The target is the bacterial mRNA interferase RelE/StbE, a toxin that cuts messenger RNA, and the binder is a nanobody of 121 residues. Structures and outcomes alike are computed here, and no affinity has been measured. Residues are numbered sequentially along each chain as shown, not by an antibody scheme.

Target sequence: MKKIAYSRDALKTLARMPANTAKLIRSKIEQYAADPASLANNVKALKGMTGVSRLRVGDWRVVFSETGEVISIIKVAPRGNAYD

Starting nanobody: QVQLQESGGGLVQAGGSLRLSCTYSGQTSSIFAMGWFRQAPGKERETVATILIDGSGTQYADAVKGRFTISRDNAKDTVYLEMNSLKPEDTAVYYCASYSLDPSGNDRRNWGQGTQVTVSS

Backbone model:
């Protein structure tokens, strides 16, 4: 299981949402770290940047990078917040 | 809208150094990475360097590894490209780009207008 590191921005976003939503997002990130294949349909590699992907969790998107043994959680954003 | 403004280009002799700056503003909350690209006349635009917005990673084109450094100043919303040991083949227009998610969850790049770097032998 790879180590998970959260950015300050991702932690602030998780702290501002309802607790059950934040728990679901964290659990899906942990599921991906343990078994990436189980979430293959929810993960999309982002173009132009090697090792950077987006995980879909309901109405939320998690941008993360993977290098070696670490998954770095860069942003957690709601679906419409891509314009903000 | 994201606005990107490059600066710091110019004429320099081979072996010299330049520092490019890119200030980003506007609707920047969805930016997850920044990058520098370059395009020489008659060639395709190519990636030079990228940086994740949280500082957790950088990537470089092979041609510039060990000579160029990308960095970010979170307080100033500015990304830098420190270019050392410049060669005539580094001559190009250098573009800043931002990487963000569109509403559908696909990545989208936004571009600045570019700054000319000319390296004379």
């Amino acid at each position: 299981m790879k180590k998970i590191a959260y950015s300050r921005d991702a932690l602030k976003t998780l702290a501002r949402m309802p607790a059950n939503t934040a728990k679901l997002i964290r659990s899906k990130i942990e599921q991906y770290a343990a078994d990436p294949a189980s979430l293959a349909n929810n993960v999309k590699a982002l173009k132009g940047m090697t090792g950077v992907s987006r995980l879909r969790v309901g109405d939320w998107r998690v941008v993360f990078s993977e290098t070696g043994e670490v998954i770095s959680i860069i942003k957690v954003a709601p679906r419409g917040n891509a314009y903000d | 809208q994201v606005q990107l403004q490059e600066s710091g280009g110019g004429l320099v002799q081979a072996g010299g150094s330049l520092r490019l700056s890119c200030t980003y503003s506007g609707q920047t909350s969805s930016i997850f990475a920044m990058g520098w690209f370059r395009q020489a006349p008659g060639k395709e635009r190519e990636t030079v360097a990228t940086i994740l917005i949280d500082g957790s990673g950088t990537q470089y084109a092979d041609a510039v590894k060990g000579r160029f450094t990308i960095s970010r100043d979170n307080a100033k919303d500015t990304v830098y490209l420190e270019m050392n040991s410049l060669k005539p083949e580094d001559t190009a227009v250098y573009y800043c780009a931002s990487y963000s998610l569109d509403p559908s969850g696909n990545d989208r790049r936004n571009w600045g207008q570019g700054t000319q770097v000319t390296v004379s032998s």

In the starting model, all three CDR loops touch the target. Met49 of the target sits at the centre, packed against binder residues Ala33 (CDR1), Thr50 and Leu52 (CDR2) and Tyr99 (CDR3). Binder Phe32 and Leu101 cover target Leu46 and Val63, with Leu101 also on Arg61. At the edges, binder Asp54 packs on target Ser7 and Ile74, Pro103 on Tyr83, and Asp107 on Leu46 and Lys47, with a side-chain hydrogen bond to the backbone of Lys47. The backbone of binder Ser29 bonds to target Lys75, while the side chains of Gln59 and Asn106 bond to the target's Thr50 backbone and to its Lys44.

The first step pairs Ser30→Thr in CDR1 with Gly105→Leu in CDR3. The double mutant is predicted to bind much more weakly, so the parent stays. Thr30 only comes near target Lys75, and Leu105 settles on nothing. Elsewhere, Leu101 loses target Leu46 and Asp107 loses its bond to the Lys47 backbone. Position 105 lies near target Arg54 and Arg61, where an uncharged, greasy side chain probably has little to offer.

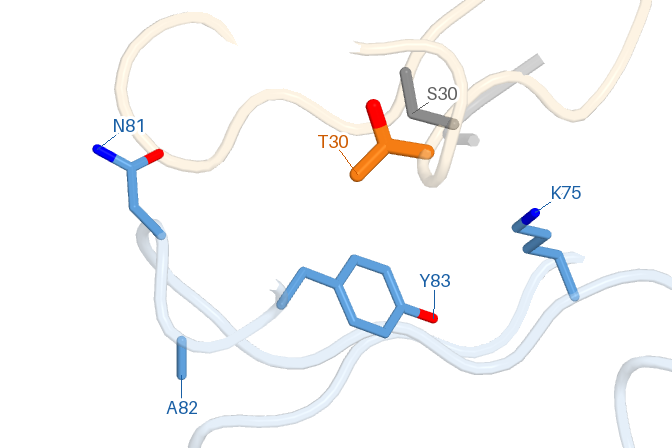
Ser30→Thr in close-up, with the old side chain gray, the new one orange and target residues Lys75, Asn81, Ala82 and Tyr83 blue. Here and below, any dashes link polar atoms that lie close in one sampled model; the discussion ignores those that don't recur across predictions.

The next step combines Ile31→Gln (CDR1), Asp54→Leu (CDR2) and Tyr99→Ser (CDR3). Binding is again predicted to be much weaker, and the parent is kept. Gln31 loses even the slight contact Ile31 had with target Lys75. Leu54 leaves Ser7 and Ile74 for Asp9 and Lys75, and Ser99 is too small to keep the packing on Met49. A greasy leucine beside two charged target residues looks like a poor match, though the three mutations are not separated.

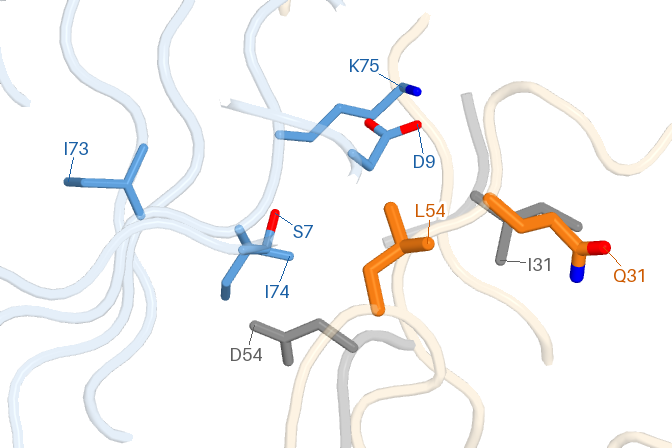
Asp54→Leu and Ile31→Gln, shown with target residues Ser7, Asp9, Ile73, Ile74 and Lys75.

Now Ser29→Asp in CDR1 joins Ile53→Pro in CDR2. This pair is predicted to bind more weakly, so it is dropped. Asp29 keeps the backbone hydrogen bond to target Lys75, and Pro53 gains packing on Ile74. But Leu52 lets go of Met49, and Asp54 loses both Ser7 and Ile74. Those neighbouring losses may outweigh what the proline gains.

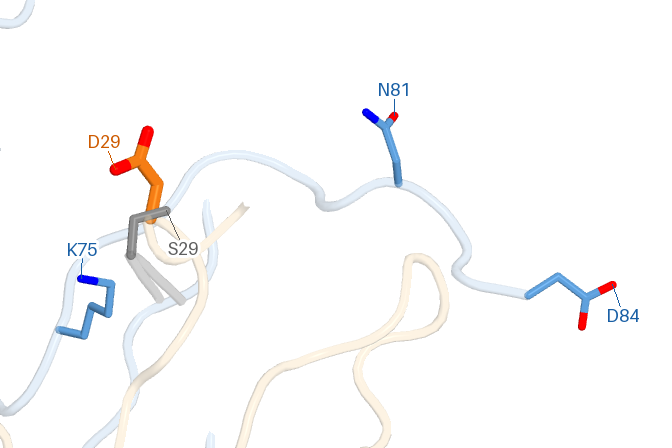
Ser29→Asp, shown with target residues Lys75, Asn81 and Asp84.

Ala33→Leu (CDR1) and Asp107→Tyr (CDR3) come together next. The result is predicted to bind much more weakly, and the parent stands. The model gives no reliable placement, so new contacts cannot be read. In the parent, Ala33 lies directly against target Met49, and a larger leucine may crowd that spot.

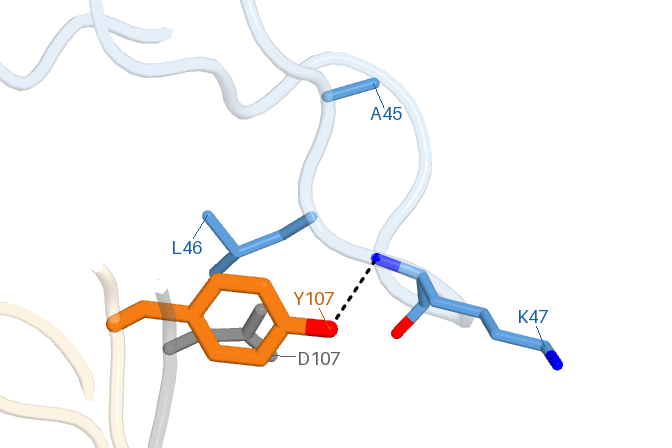
Asp107→Tyr, shown with target residues Ala45, Leu46 and Lys47.

Ser29→His is tried with Leu101→Glu. The pair is predicted to bind much more weakly, and neither mutation is carried forward. This complex, too, is modelled without a trustworthy pose. Leu101 packs on target Leu46, Arg61 and Val63 in the parent; despite the nearby arginine, a charged side chain probably suits the greasy part of that patch badly.

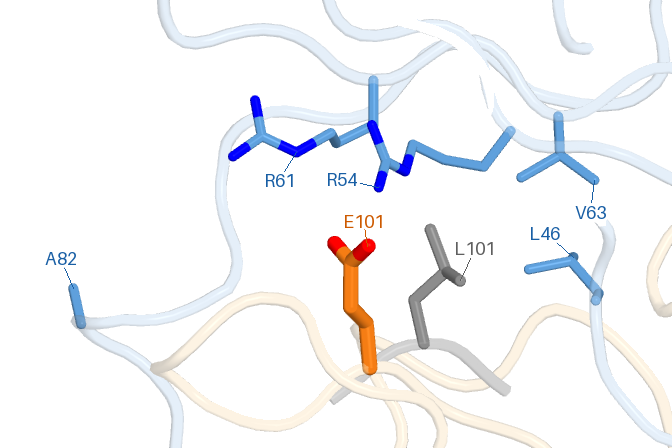
Leu101→Glu, shown with target residues Leu46, Arg54, Arg61, Val63 and Ala82.

Three CDR3 mutations follow: Tyr99→Thr, Leu101→Ser and Asn106→Thr. Together they are predicted to bind much more weakly, leaving the parent unchanged. The new interface is too uncertain to describe. What is at stake is Tyr99 on target Met49, Leu101 on its greasy patch and Asn106 bonded to Lys44. Serine, short and polar, is unlikely to replace leucine's packing.

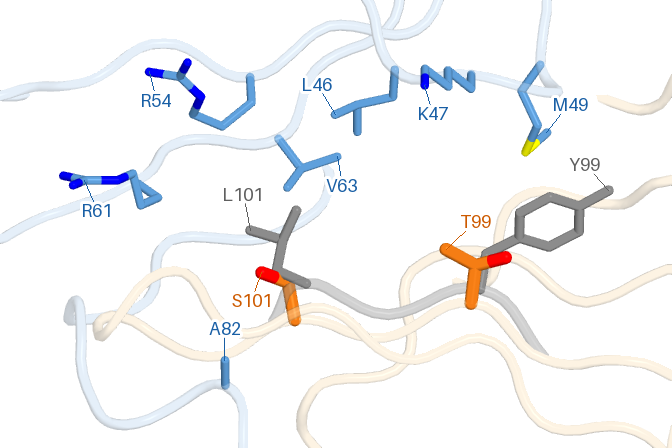
Leu101→Ser and Tyr99→Thr, laid onto the earlier design's pose, with target residues Leu46, Lys47, Met49, Arg54, Arg61, Val63 and Ala82.

Phe32→Leu in CDR1 is paired with Pro103→Leu in CDR3. Predicted binding drops a great deal, and the parent remains. No dependable pose emerges. Phe32 covers target Leu46 and Val63, and leucine, smaller and without a ring, may cover them less well; the share due to position 103 is unknown.

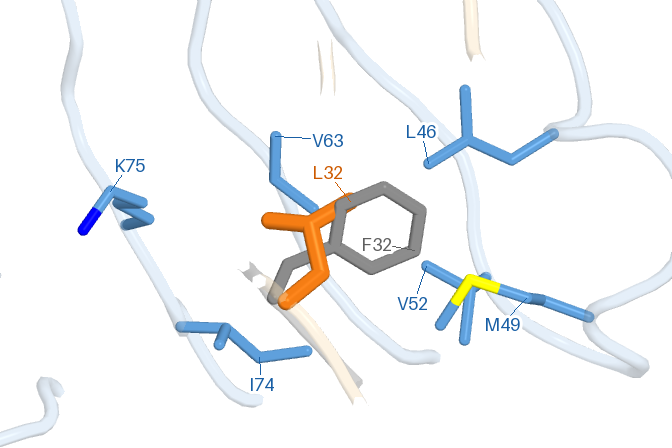
Phe32→Leu, shown with target residues Leu46, Met49, Val52, Val63, Ile74 and Lys75.

This step changes CDR3 at three places: Tyr99→Ser, Pro103→Gly and Arg108→Val. The variant is predicted to bind about as tightly as the parent, which is retained. Ser99 gives up target Met49 and only approaches Gly48, while Val108 loses a faint contact with Tyr83. Gly103 trades packing on Tyr83 for a backbone-to-backbone hydrogen bond with Gly80. Gln59 also gains Met49, and Asp107 bonds to the Gly48 backbone, so gains and losses may roughly cancel.

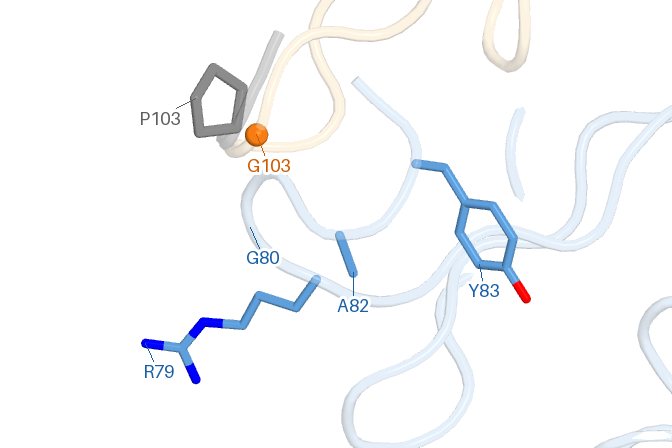
Pro103→Gly, shown with target residues Arg79, Gly80, Ala82 and Tyr83.

Gly55→Leu in CDR2 and Pro103→Glu in CDR3 are made together. The pair is predicted to bind more tightly and becomes the new parent. Leu55, like the glycine before it, touches nothing steadily. Glu103 moves from target Tyr83 to Gly80, and Asp107 adds a side-chain bond to the Gly48 backbone. These modest changes do not show which mutation matters.

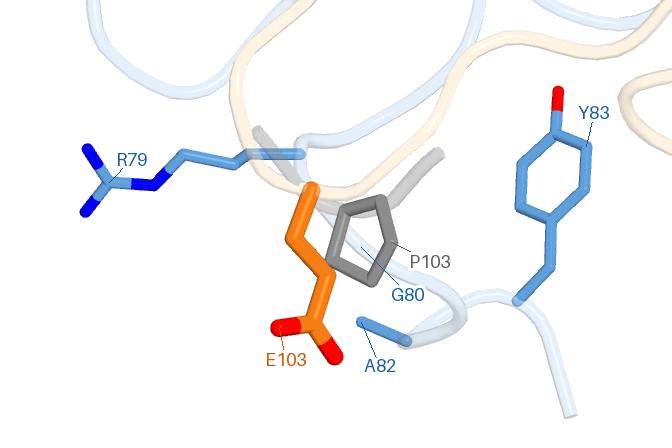
Pro103→Glu, shown with target residues Arg79, Gly80, Ala82 and Tyr83.

On that parent, CDR2 takes Asp54→Glu and Ser56→Gly. The variant is predicted to bind more tightly, and both mutations are carried forward. Glu54 keeps target Ser7, exchanges Ile74 for Arg8, and hydrogen-bonds through its side chain to the backbones of Arg8 and Asp9. Gly56 gives up only faint contact with Ser65 and Ser72. The pose shifts: Phe32 gains Ile74, while Leu52 loses Met49. The longer acid probably reaches polar partners that aspartate did not.

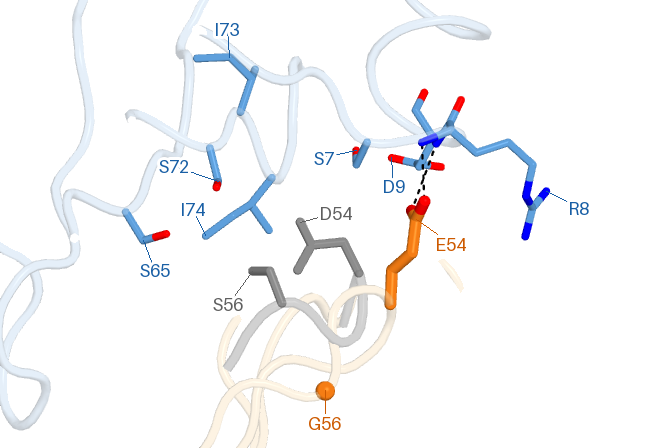
Asp54→Glu and Ser56→Gly, shown with target residues Ser7, Arg8, Asp9, Ser65, Ser72, Ile73 and Ile74.

Ser29→Gly, Thr50→Ile and Glu103→Asp span all three loops. The triple mutant is predicted to bind more weakly, so the parent holds. Gly29 makes a backbone bond to target Lys75, and Ile50 still packs on Met49. Asp103 packs on Gly80 but loses the backbone-to-backbone bond that Glu103 makes there. Ala33 also loses Met49. With contacts both won and lost, the cause stays open.

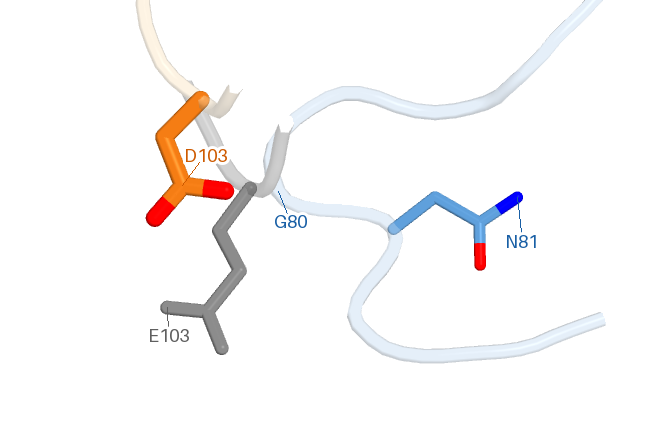
Glu103→Asp, shown with target residues Gly80 and Asn81.

Next come Ser29→Asn, Ser104→Pro and Gly105→Ser. Together they are predicted to bind much more weakly, and the parent is kept. Asn29 actually gains, with a backbone bond to target Lys75 and both a hydrogen bond to and packing on Asp84. Pro104 stays only loosely near arginines, and Ser105 drifts from them towards Lys44. The pose shifts, and Glu54 loses Ser7 and its bond to the Arg8 backbone, a loss that may outweigh the gains at 29.

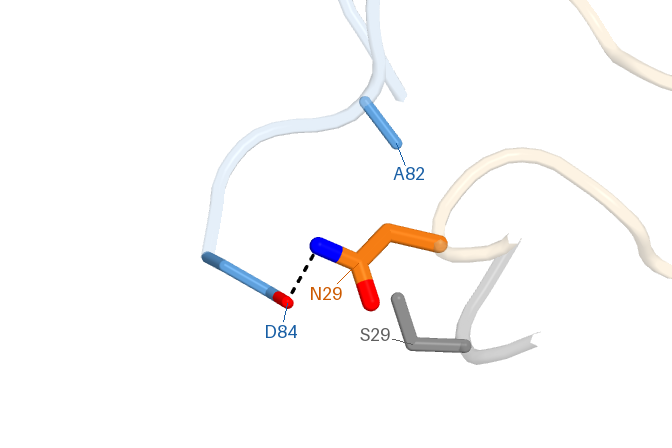
Ser29→Asn, shown with target residues Ala82 and Asp84.

Leu52→Val in CDR2 accompanies Asp107→Lys in CDR3. The pair is predicted to bind much more weakly and is set aside. The modelled pose is too unsure to interpret. In the parent, Leu52 packs on target Ile74, and Asp107 packs on Leu46 and bonds to the Lys47 backbone. A positive charge placed near the target's own lysines probably meets repulsion.

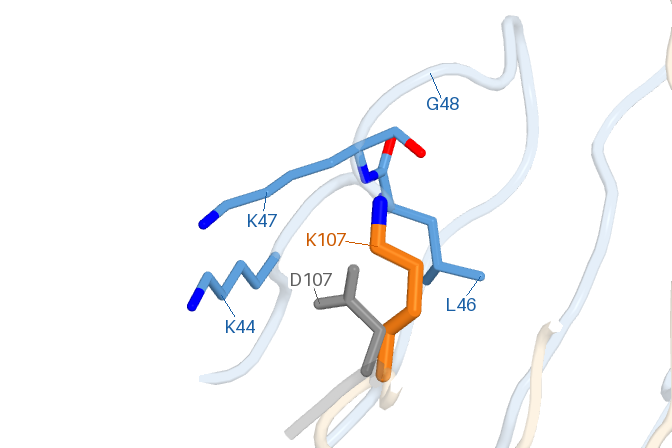
Asp107→Lys, laid onto the earlier design's pose, with target residues Lys44, Leu46, Lys47 and Gly48.

Ser29→Phe is combined with Thr50→Ser. This variant is predicted to bind much more weakly, and the parent does not change. Phe29 bonds to target Lys75 only through its backbone; its ring gains no packing. Ser50 merely approaches Met49, Phe32 loses Ile74, and Glu54 loses Arg8. The smaller serine may leave Met49 less well covered.

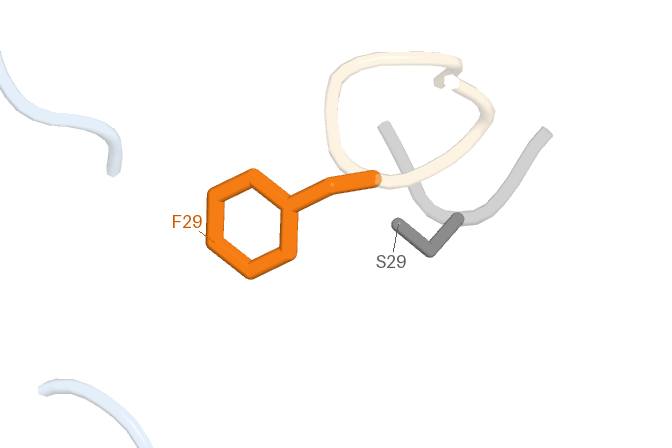
Ser29→Phe, with no target residue close enough to be drawn.

Ala33→Val in CDR1 is made with Asp107→Glu in CDR3. The variant is predicted to bind much more weakly, and the parent stays. Val33 still packs on target Met49. Glu107 keeps Leu46 and forms a salt bridge with Arg54, but loses the Lys47 backbone bond. The pose shifts, and Gln59 swaps its contacts with the target's Thr50 for a bond to Ser65. The new salt bridge apparently does not repay what is lost.

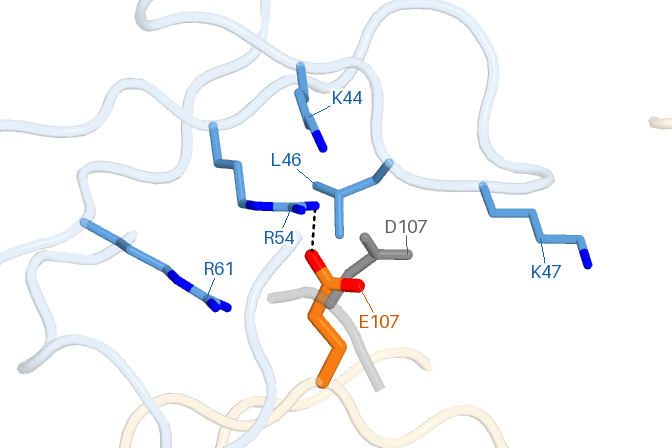
Asp107→Glu, shown with target residues Lys44, Leu46, Lys47, Arg54 and Arg61.

Leu55→Phe in CDR2 joins Gly105→Glu and Asp107→Ile in CDR3. This triple mutant is predicted to bind more tightly and becomes the parent. Phe55 extends Leu55's packing on target Ser7 to Ala5, Tyr6 and Ser72. Glu105 forms salt bridges with Arg61 and Lys75 and packs on Val63 and Ala77. Ile107 gives up the Lys47 backbone bond but packs on Leu46, Gly48 and Val52. The pose shifts, with Phe32 leaving Leu46 and Val63 for Met49. Opposite charges at 105 offer a plausible reason, though the three mutations are not separated.

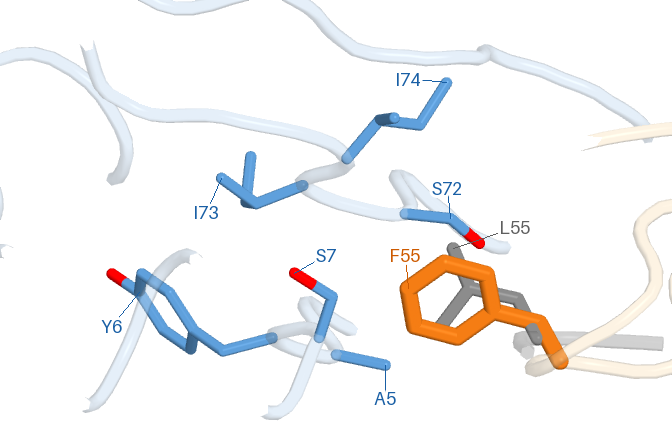
Leu55→Phe, with the old binder laid onto the new pose and target residues Ala5, Tyr6, Ser7, Ser72, Ile73 and Ile74.

This last parent is the best design overall. It is predicted to bind much more tightly than the starting nanobody, with a confidently modelled interface, and it carries Asp54→Glu, Gly55→Phe, Ser56→Gly, Pro103→Glu, Gly105→Glu and Asp107→Ile.

Final nanobody: QVQLQESGGGLVQAGGSLRLSCTYSGQTSSIFAMGWFRQAPGKERETVATILIEFGGTQYADAVKGRFTISRDNAKDTVYLEMNSLKPEDTAVYYCASYSLDESENIRRNWGQGTQVTVSS

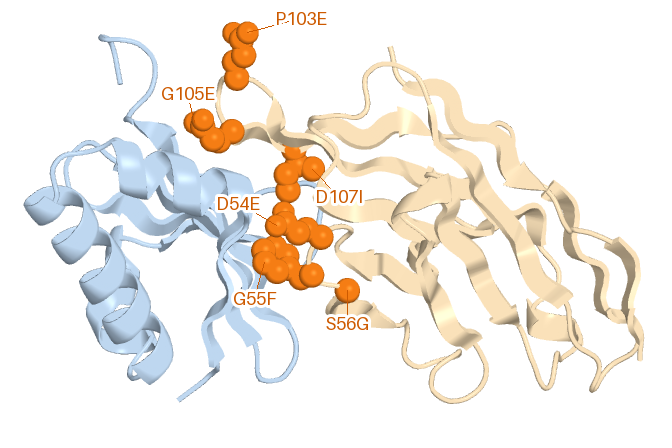
The whole final complex, with the target pale blue, the binder pale orange and the side chains that differ from the start shown as orange spheres.

The predictions favor a binder that closes around target Met49 and uses acids at the rim. Phe32, Ala33, Thr50 and Tyr99 surround Met49 in the final model. Position 32 seems to want an aromatic ring, since leucine there appears in a variant predicted to bind much more weakly. Position 33 seems to want a small side chain, as leucine and valine each sit in variants with the same predicted fate. Position 50 suits threonine, and isoleucine or serine brings no predicted gain in the mixtures tried. Tyr99 is less clear-cut, because serine there appears in one variant predicted to hold level.

Position 101 calls for a greasy side chain over Val63; glutamate and serine both sit in combinations predicted to bind much more weakly. At 54, a glutamate that can reach the Arg8 backbone is favored over leucine. At 55, a broad aromatic ring covers Ala5, Tyr6, Ser7 and Ser72. At 105, an acid facing Arg61 and Lys75 is favored, whereas leucine and serine come with predicted losses. At 107, isoleucine packs well alongside these changes, while tyrosine, lysine and glutamate all belong to variants predicted to bind much more weakly. Glutamate at 103 belongs to the improved designs, but its own share is unproven. The substitutions tried at 29 never accompany a predicted gain, even when they add contacts. Best avoided, on these predictions, are bulk at 33, polar or charged groups at 101, and positive charge near the target's lysines. Most of these mutations were tested in company, so each lesson is a lead to test alone.